Our target was a bacterial protein containing a nucleotidyltransferase domain, with this sequence: MVDATVMSAIRAYLDQVREAGIHVSRAVLFGSHARGQGGPDSDIDLVVIAPEFDPRPDRELVRRLWRVRATSDSRIEPIAAGVRQWEREDGSALLELARREGVEVG

The starting binder was a nanobody of 116 residues: QVQLVESGGGLVQPRGSLRLSCAASGFTSSIYSYSWYRQAPGKEREMVSTILLSVNFENYSDSVKGRFTISRDNAKNTVYLHMNSLKPEDTAVYYCNAKALYESPWGQGTQVTVSS

A model of the two together, with the target as the first chain:
């Protein structure tokens, strides 16, 4: 069970990412919080899925995700993924883990 | 055993330089990021720098931006923190963290002391 305060932090972060011009279509929490093992100081590992990251995320868009975390919740560790990248199932071990074990949010 | 070993800390004069190393071993899945954190006595642990390997992206806290550089040597599974223009405020225990699919260990820390 993911902590309600973690879910609120993620939703607030995604709203700010959308305000920053990234059209988030899906987000997937993975890591310790998704396994129910997260504490208050644990990172919030989050795949952020948006079309602007296709065919692969560029540095300036990734920097925008990290800029938003600095004004939102610094525990958030964002990983950018394109919509087509997410749907392709193309051998990325990190994304495959997130698909298999992650909790969809927001 | 999954391990991170930090080294390179020590006592240094103001405006001096140090290079910290963090050697990773025993990982069974790919590491996708490394981070350096620090904790001064009586303060919360704070992020210093993060490197994301897949997109070649580096992030720095405002307090170290322009003075510290994170880098890596993939052949040695080692990440470095190059610290320049050191100030007494940089005195802390520095910790390395690596993130892989199933492992997110921390190192034991290395002490950096900048004399006044």
């Amino acid at each position: 069970m993911v902590d309600a305060t973690v879910m609120s932090a993620i939703r607030a972060y995604l709203d700010q990412v959308r305000e920053a011009g990234i059209h988030v279509s899906r987000a997937v929490l993975f890591g310790s919080h998704a396994r129910g093992q997260g504490g208050p100081d644990s990172d919030i590992d989050l795949v952020v899925i948006a079309p602007e990251f296709d065919p692969r995320p560029d540095r300036e868009l990734v920097r925008r995700l990290w800029r938003v975390r600095a004004t939102s919740d610094s525990r958030i560790e964002p990983i950018a993924a394109g919509v087509r990248q997410w749907e392709r199932e193309d051998g990325s071990a990190l994304l495959e883990l997130a698909r298999r074990e992650g909790v969809e949010v927001g | 055993q999954v391990q991170l070993v930090e080294s390179g800390g020590g006592l240094v004069q103001p405006r001096g330089s140090l290079r910290l190393s963090c050697a990773a071993s025993g990982f069974t899945s790919s590491i996708y990021s490394y981070s350096w954190y620090r904790q001064a006595p009586g303060k919360e642990r704070e992020m210093v720098s993060t490197i994301l390997l897949s997109v070649n992206f580096e992030n720095y806290s405002d307090s170290v931006k322009g003075r510290f550089t994170i880098s890596r040597d993939n052949a040695k599974n080692t990440v470095y923190l190059h610290m320049n223009s050191l100030k007494p405020e940089d005195t802390a225990v520095y910790y390395c963290n690596a993130k892989a699919l199933y492992e997110s260990p921390w190192g034991q820390g290395t002490q950096v002391t900048v004399s006044s």

The site had a helical part, including target V62, W66, L94 and L97 and several arginines, and a part made of strands and loops, including the acidic target D41, D43, D45 and E77. At the start, the binder's CDR2 lay on the helix carrying W66, while CDR3 reached the acidic patch and the leucines. I number each chain sequentially, without an antibody numbering scheme. Nothing here was measured: every structure and every effect is a prediction. Mutations were always made in the binder, and each mutant was compared with the parent sequence, meaning the best design up to that point.

Binding after N56Y and Y102F was predicted to be much weaker. In the parent sequence, binder N56 made a backbone hydrogen bond with target R59, and binder Y102 hydrogen-bonded to target R100. The mutant could not be placed reliably on the target. Phenylalanine lacks tyrosine's hydroxyl, and a ring at 56 needs more room than an amide, so either change could have been responsible.

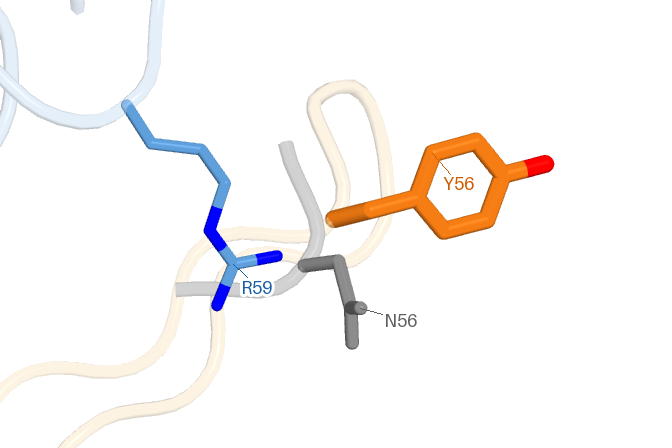
N56Y is shown beside target R59, with the old side chain in gray, the new one in orange and the target's residues in blue. Throughout, dashed lines are the polar contacts of just the one model drawn; the text goes by what most predictions agree on, which may be fewer bonds.

Given N56S and N59Q, the binder was predicted to bind the target worse. Binder S56 kept the backbone hydrogen bond with target R59, and binder Q59 lay against target W66, as the asparagine had. Both CDR2 replacements were polar and both preserved their contacts, which left the decline unexplained.

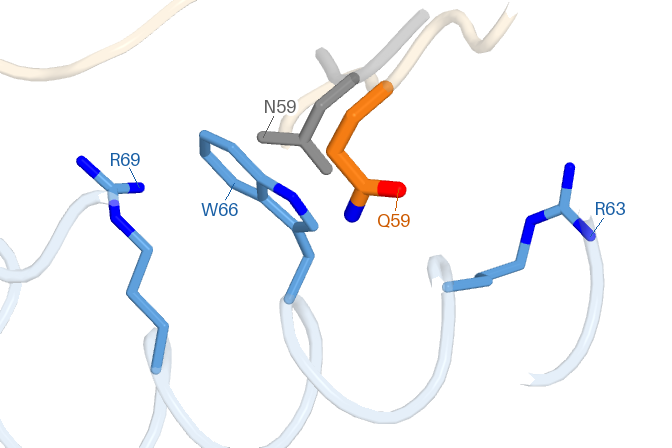
N59Q is shown with target R63, W66 and R69.

L52I with Y102W was flagged by the prediction as probably far looser than the parent sequence. Binder L52 had rested on target W66, and isoleucine kept its size while moving the branch nearer the backbone. Tryptophan replaced the hydroxyl-bearing ring that had bonded to target R100 with a larger one. No trustworthy complex emerged, and the two effects could not be separated.

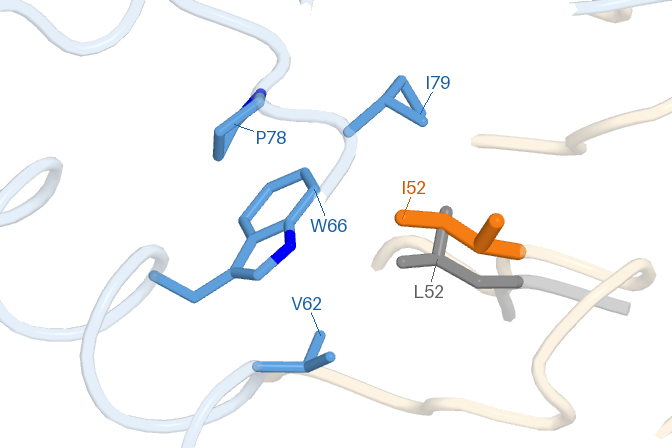
L52I is shown among target V62, W66, P78 and I79.

For L101K and Y102N, the prediction against the parent sequence read much worse. Binder L101 had sat on the nonpolar patch of target A93, L94 and L97, a surface that offers little to a charged lysine. Asparagine at 102 may also have been too short to reach target R100. These remained guesses, since the mutant's position was uncertain.

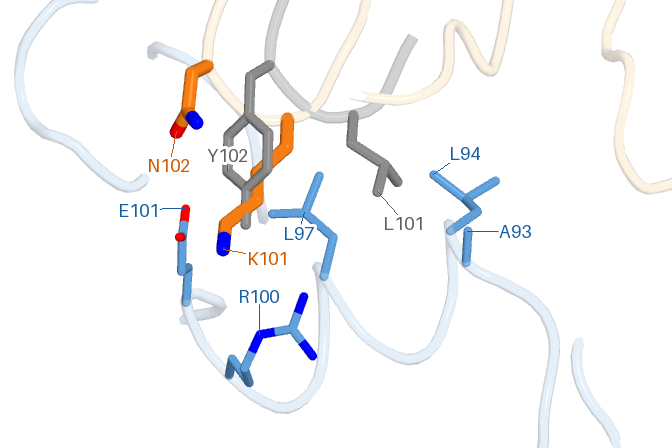
L101K and Y102N are shown near target A93, L94, L97 and R100.

Between the L101M, Y102L mutant and the parent sequence, the predicted binding advantage went to the parent by a wide margin. Methionine kept a hydrophobic side chain for target A93, L94 and L97, but leucine at 102 had no polar group to offer target R100. Again the complex was ill defined, so hydrophobic character alone did not seem sufficient at this pair of positions.

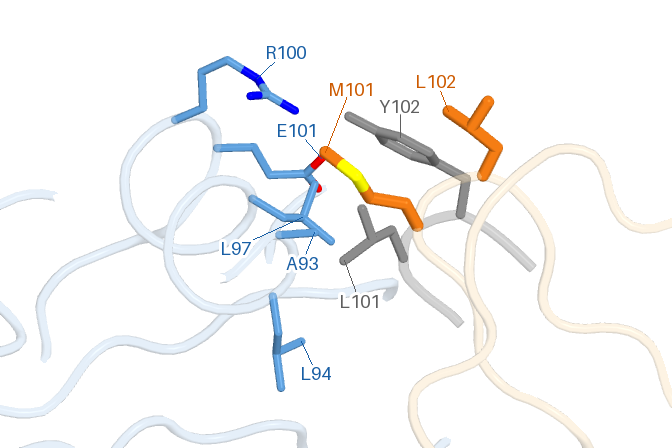
L101M and Y102L are shown alongside target A93, L94, L97 and R100.

Computed binding after Y32T and T50F was far weaker. Binder Y32, in CDR1, had leaned on target L94, and binder T50, in CDR2, on target W66. One mutation took a ring away, while the other added one where a small residue already made contact. A gap at the first site or crowding at the second could explain why no dependable arrangement was found.

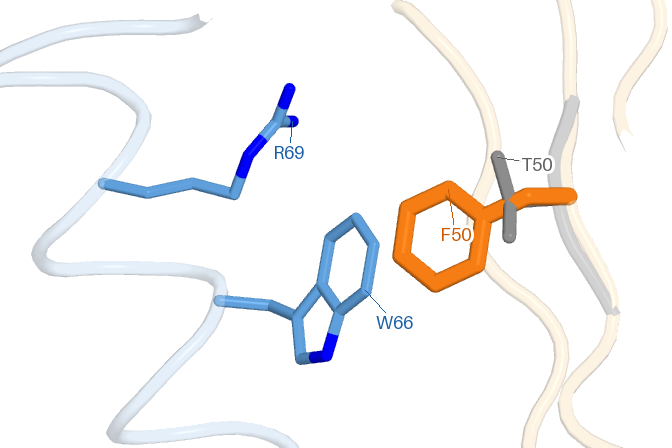
T50F, laid onto the parent's pose, is shown with target W66 and R69.

With F57R, L101H and Y102F, the binder was expected to hold the target much less well. Binder F57 had spread across target V62, R63 and W66, and arginine brought positive charge to a helix already rich in it. In CDR3, the contact with the target's leucine patch became more polar, and the hydroxyl facing target R100 was removed. Without a credible complex, I could not divide the blame.

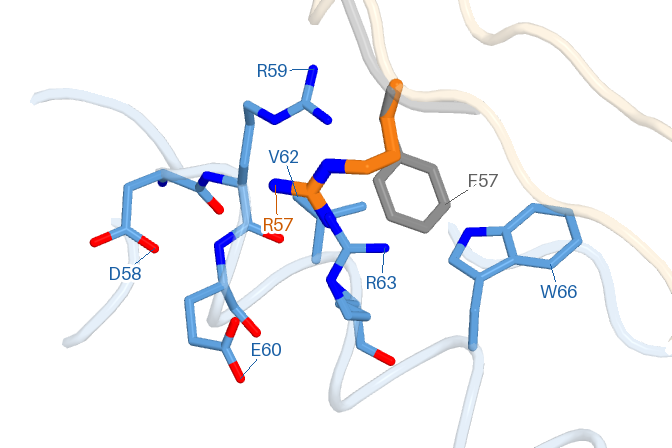
F57R, superimposed on the parent's pose, is shown near target R59, V62, R63 and W66.

The L101I, Y102F mutant was modelled as probably looser than the parent sequence. These were conservative changes to the residues facing the target's leucine patch and R100, and the setback was smaller than for the other mutants altered at 102. Even so, its placement was unreliable. Every replacement of binder Y102 had fared poorly, which suggested that the tyrosine mattered in this parent, although none had been made alone.

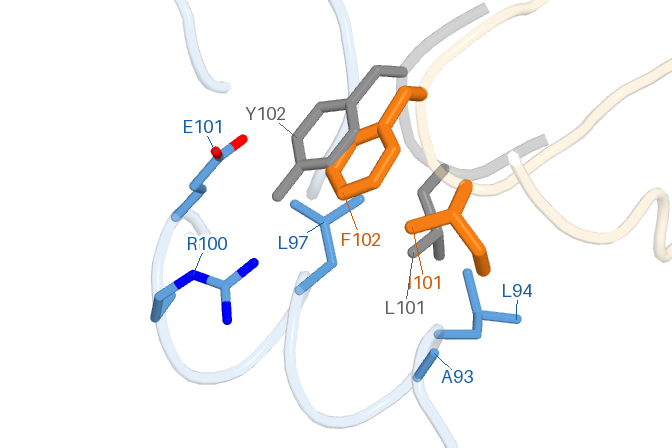
L101I and Y102F are shown next to target A93, L94, L97 and R100.

For N56D with N97S, the computed verdict was better binding. Binder D56 kept the backbone hydrogen bond with target R59 and added a salt bridge to it, as suits a carboxylate beside an arginine. Binder N97 had only grazed target D43, and serine made no lasting contact. Meanwhile, binder K99, already paired with target D43 and D45, gained a salt bridge to target E77. The added charge pairing plausibly helped, though neither mutation could be credited alone. Both went into the new parent sequence.

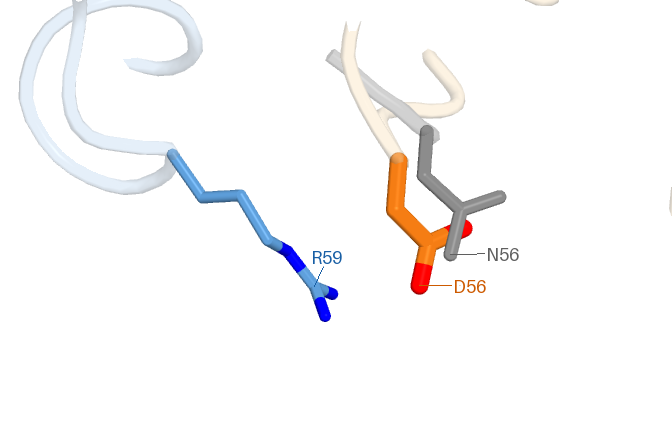
N56D is shown with target R59.

Setting L52I, L101G and S104T against that parent, the predicted advantage went to the mutant. Binder I52 stayed on target W66, G101 only brushed the patch of target A93, L94 and L97 that leucine had covered, and position 104 still had no regular partner. Elsewhere, binder M47 settled onto target W66, and binder V55 gained packing on target D58 and a backbone hydrogen bond with target R59. Binder D56 lost its backbone bond to that arginine, and binder K99 its packing on target D43.

Perhaps removing a side chain at 101 let the binder seat itself differently. Notice, too, that L52I had earlier appeared in a much poorer mutant, so its company mattered. All three mutations were carried forward.

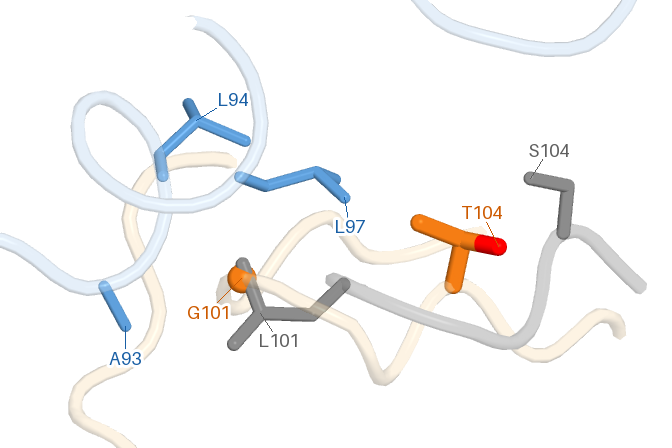
L101G and S104T are shown with target A93, L94 and L97.

Binding after D56N and E103G was predicted to be stronger. By now binder D56 had only a faint contact with target R59, and the return to asparagine restored the backbone hydrogen bond. Binder position 103 had no steady partner before or after, while its neighbor Y102 stopped packing on target L97 and R100. The charge at 56 was apparently dispensable in this setting, and the glycine may have given CDR3 more freedom. This mutant became the parent sequence.

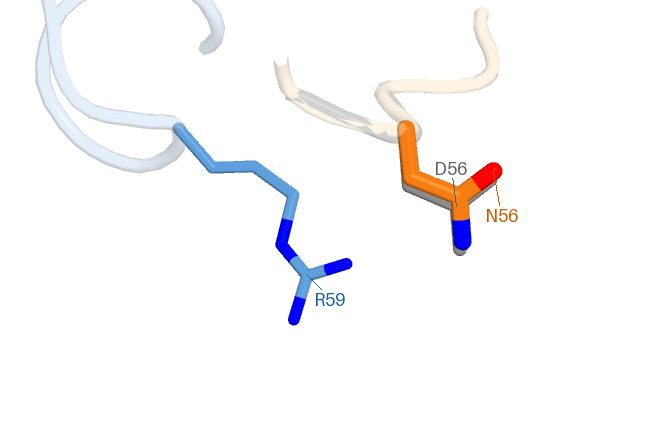
D56N is shown beside target R59.

Given K99E and G101Q, the binder was predicted to bind the target far worse. Binder K99 had formed salt bridges with target D43, D45 and E77, and lain against target E77 and L94. Glutamate put a negative charge into that acidic cluster, making repulsion a natural explanation for the lack of a convincing complex. However, glutamine also added bulk where glycine had skimmed the target's leucine patch, and may have contributed.

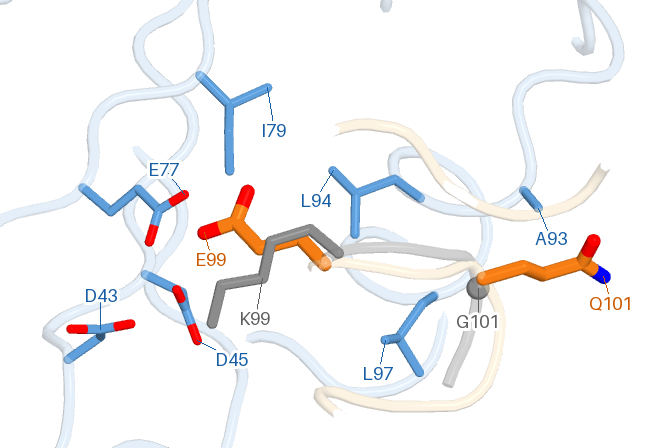
K99E and G101Q, laid onto the parent's pose, are shown with target D43, D45, E77, L94 and L97.

S29Y with G101Y was marked in the prediction as probably much looser than the parent sequence. Binder S29 had lightly touched target A93, but tyrosine there found no stable contact. Binder Y101 did rest on target A93, yet binder V55 came away from target D58 and V62. Even the end of an unfavorable approach between binder E44 and target D41 did not compensate. The added bulk may have shifted the binder at the expense of CDR2.

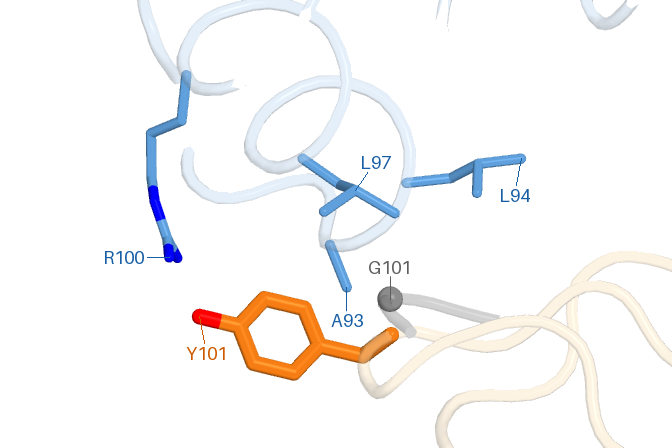
G101Y is shown against target A93, L94, L97 and R100.

The N59I, G101M mutant registered a far worse prediction than the parent sequence. Binder N59 had lain on target W66, and methionine replaced the glycine facing the target's leucine patch. Both mutations offered hydrophobic side chains to nonpolar surfaces, yet the model could not settle on a complex. Shape may have mattered more than hydrophobicity.

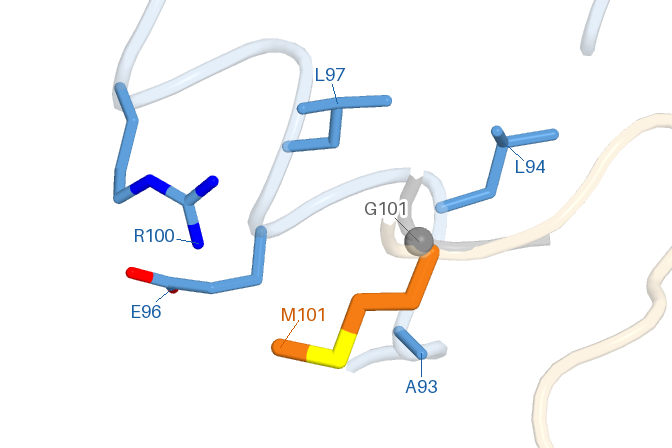
G101M is shown near target A93, L94, L97 and R100.

Comparing Y32G and A100P with the parent sequence, the computed advantage lay heavily with the parent. Binder Y32 had covered target I79 and L94, and glycine gave that up. Proline at 100 pressed on target A93 and L94, where alanine had only grazed target L94 and L97, and binder M47 gained contact with target E77. Those gains may have been too small to replace the ring, or proline may have constrained CDR3 awkwardly.

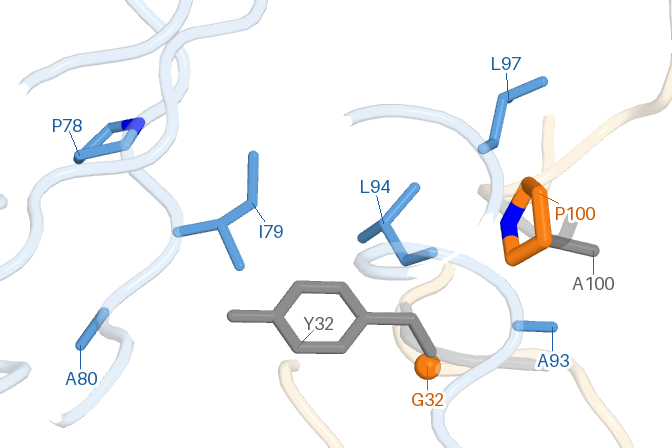
A100P and Y32G are shown with target I79, A93, L94 and L97.

Modelled binding after I52F and F57Y was much weaker. Binder I52 had sat on target W66, and binder F57 on that same tryptophan along with target R59, V62 and R63. Both side chains grew, one into a ring and the other by a hydroxyl. The mutant had no well-defined position, possibly because this shared surface had little room to spare.

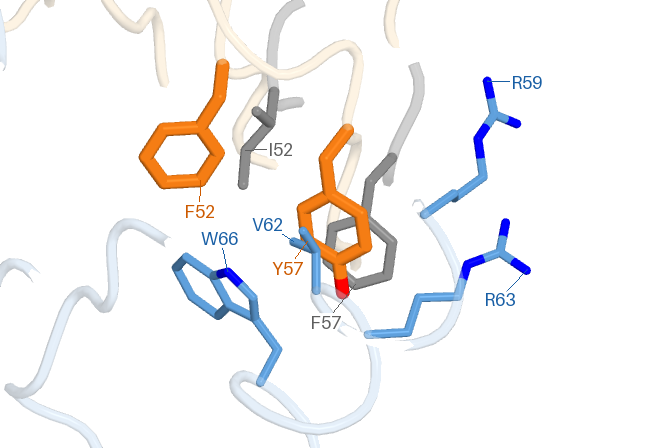
F57Y and I52F are shown with target R59, V62, R63 and W66.

With T28I, S97N and G101L, the binder was expected to bind far less well. Neither binder T28 nor S97 had been in steady contact, and G101 had only skimmed the target's leucine patch. The mutant regained the starting residues at 97 and 101, but yielded no reliable complex. Every replacement of G101 had now accompanied a large predicted loss, hinting that this parent needed the space or flexibility of glycine, though other mutations were always present.

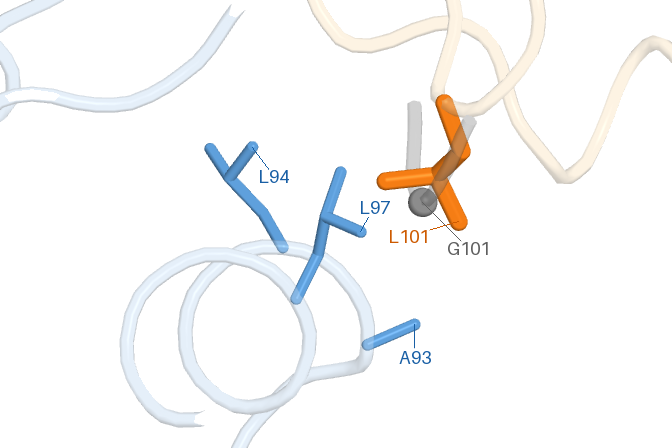
G101L is shown beside target A93, L94 and L97.

S33I with S35T was flagged by the prediction as probably far looser than the parent sequence. Both binder serines had been in marginal contact with target E77; I33 remained so, and T35 lost touch. Farther off, binder M47 left target W66, and binder V55 no longer packed on target D58 or R59. Branched side chains near that glutamate may have nudged the binder out of position.

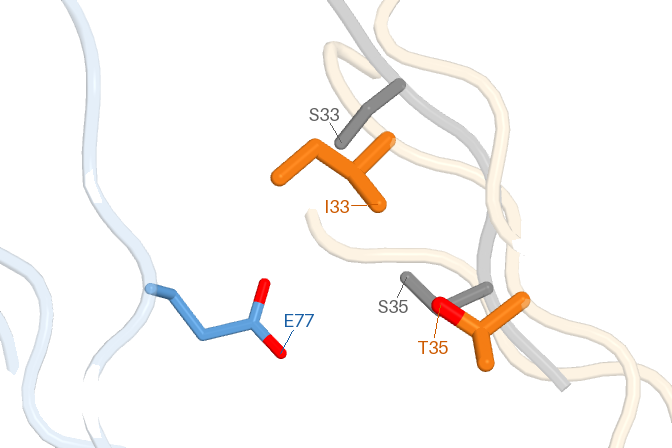
S33I and S35T are shown with target E77.

The best design overall was therefore the one reached with D56N and E103G. It differed from the start by L52I, N97S, L101G, E103G and S104T, with position 56 back at asparagine. It was predicted to bind far better than the starting nanobody, through a confidently modelled interface.

Here is its sequence: QVQLVESGGGLVQPRGSLRLSCAASGFTSSIYSYSWYRQAPGKEREMVSTIILSVNFENYSDSVKGRFTISRDNAKNTVYLHMNSLKPEDTAVYYCSAKAGYGTPWGQGTQVTVSS

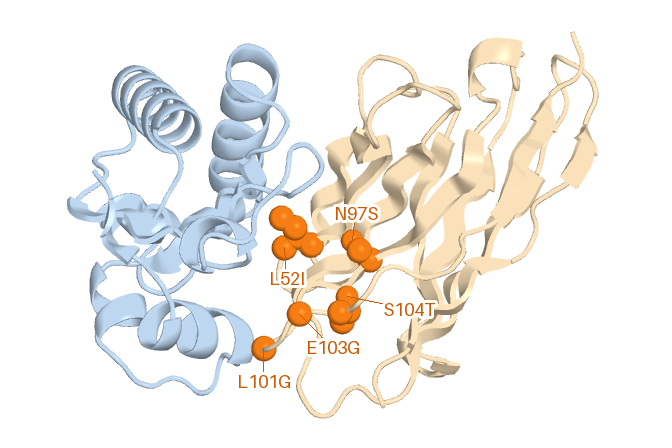
The final complex is shown with the target in pale blue, the binder in pale orange and the side chains that differ from the start as orange spheres.

So what did this target want? The predictions favored a close, largely nonpolar fit around target W66, supplied by binder M47, T50, I52, F57 and N59, with binder V55 and F57 extending it to target R59 and V62. They favored a compact polar residue at binder 56, which bonded to target R59 through the backbone, and an aromatic at binder 32 over target I79 and L94. At the acidic patch they favored the positive charge of binder K99 among target D43, D45 and E77. The binder's framework joined in, with Y37 hydrogen-bonded to target D43 and R45 making a backbone bond with target D41, although binder E44 remained close to the like charge of D41.

The predictions also favored restraint, with glycine at binder 101 and small serines at 33 and 35. They argued against an acid at 99, an arginine at 57, stripping the ring from 32 and crowding target W66 with more rings. Tyrosine at 102 was the cautious choice, even though it no longer made a firm contact. Because the mutations always came in groups, each of these preferences remained an inference about predicted binding.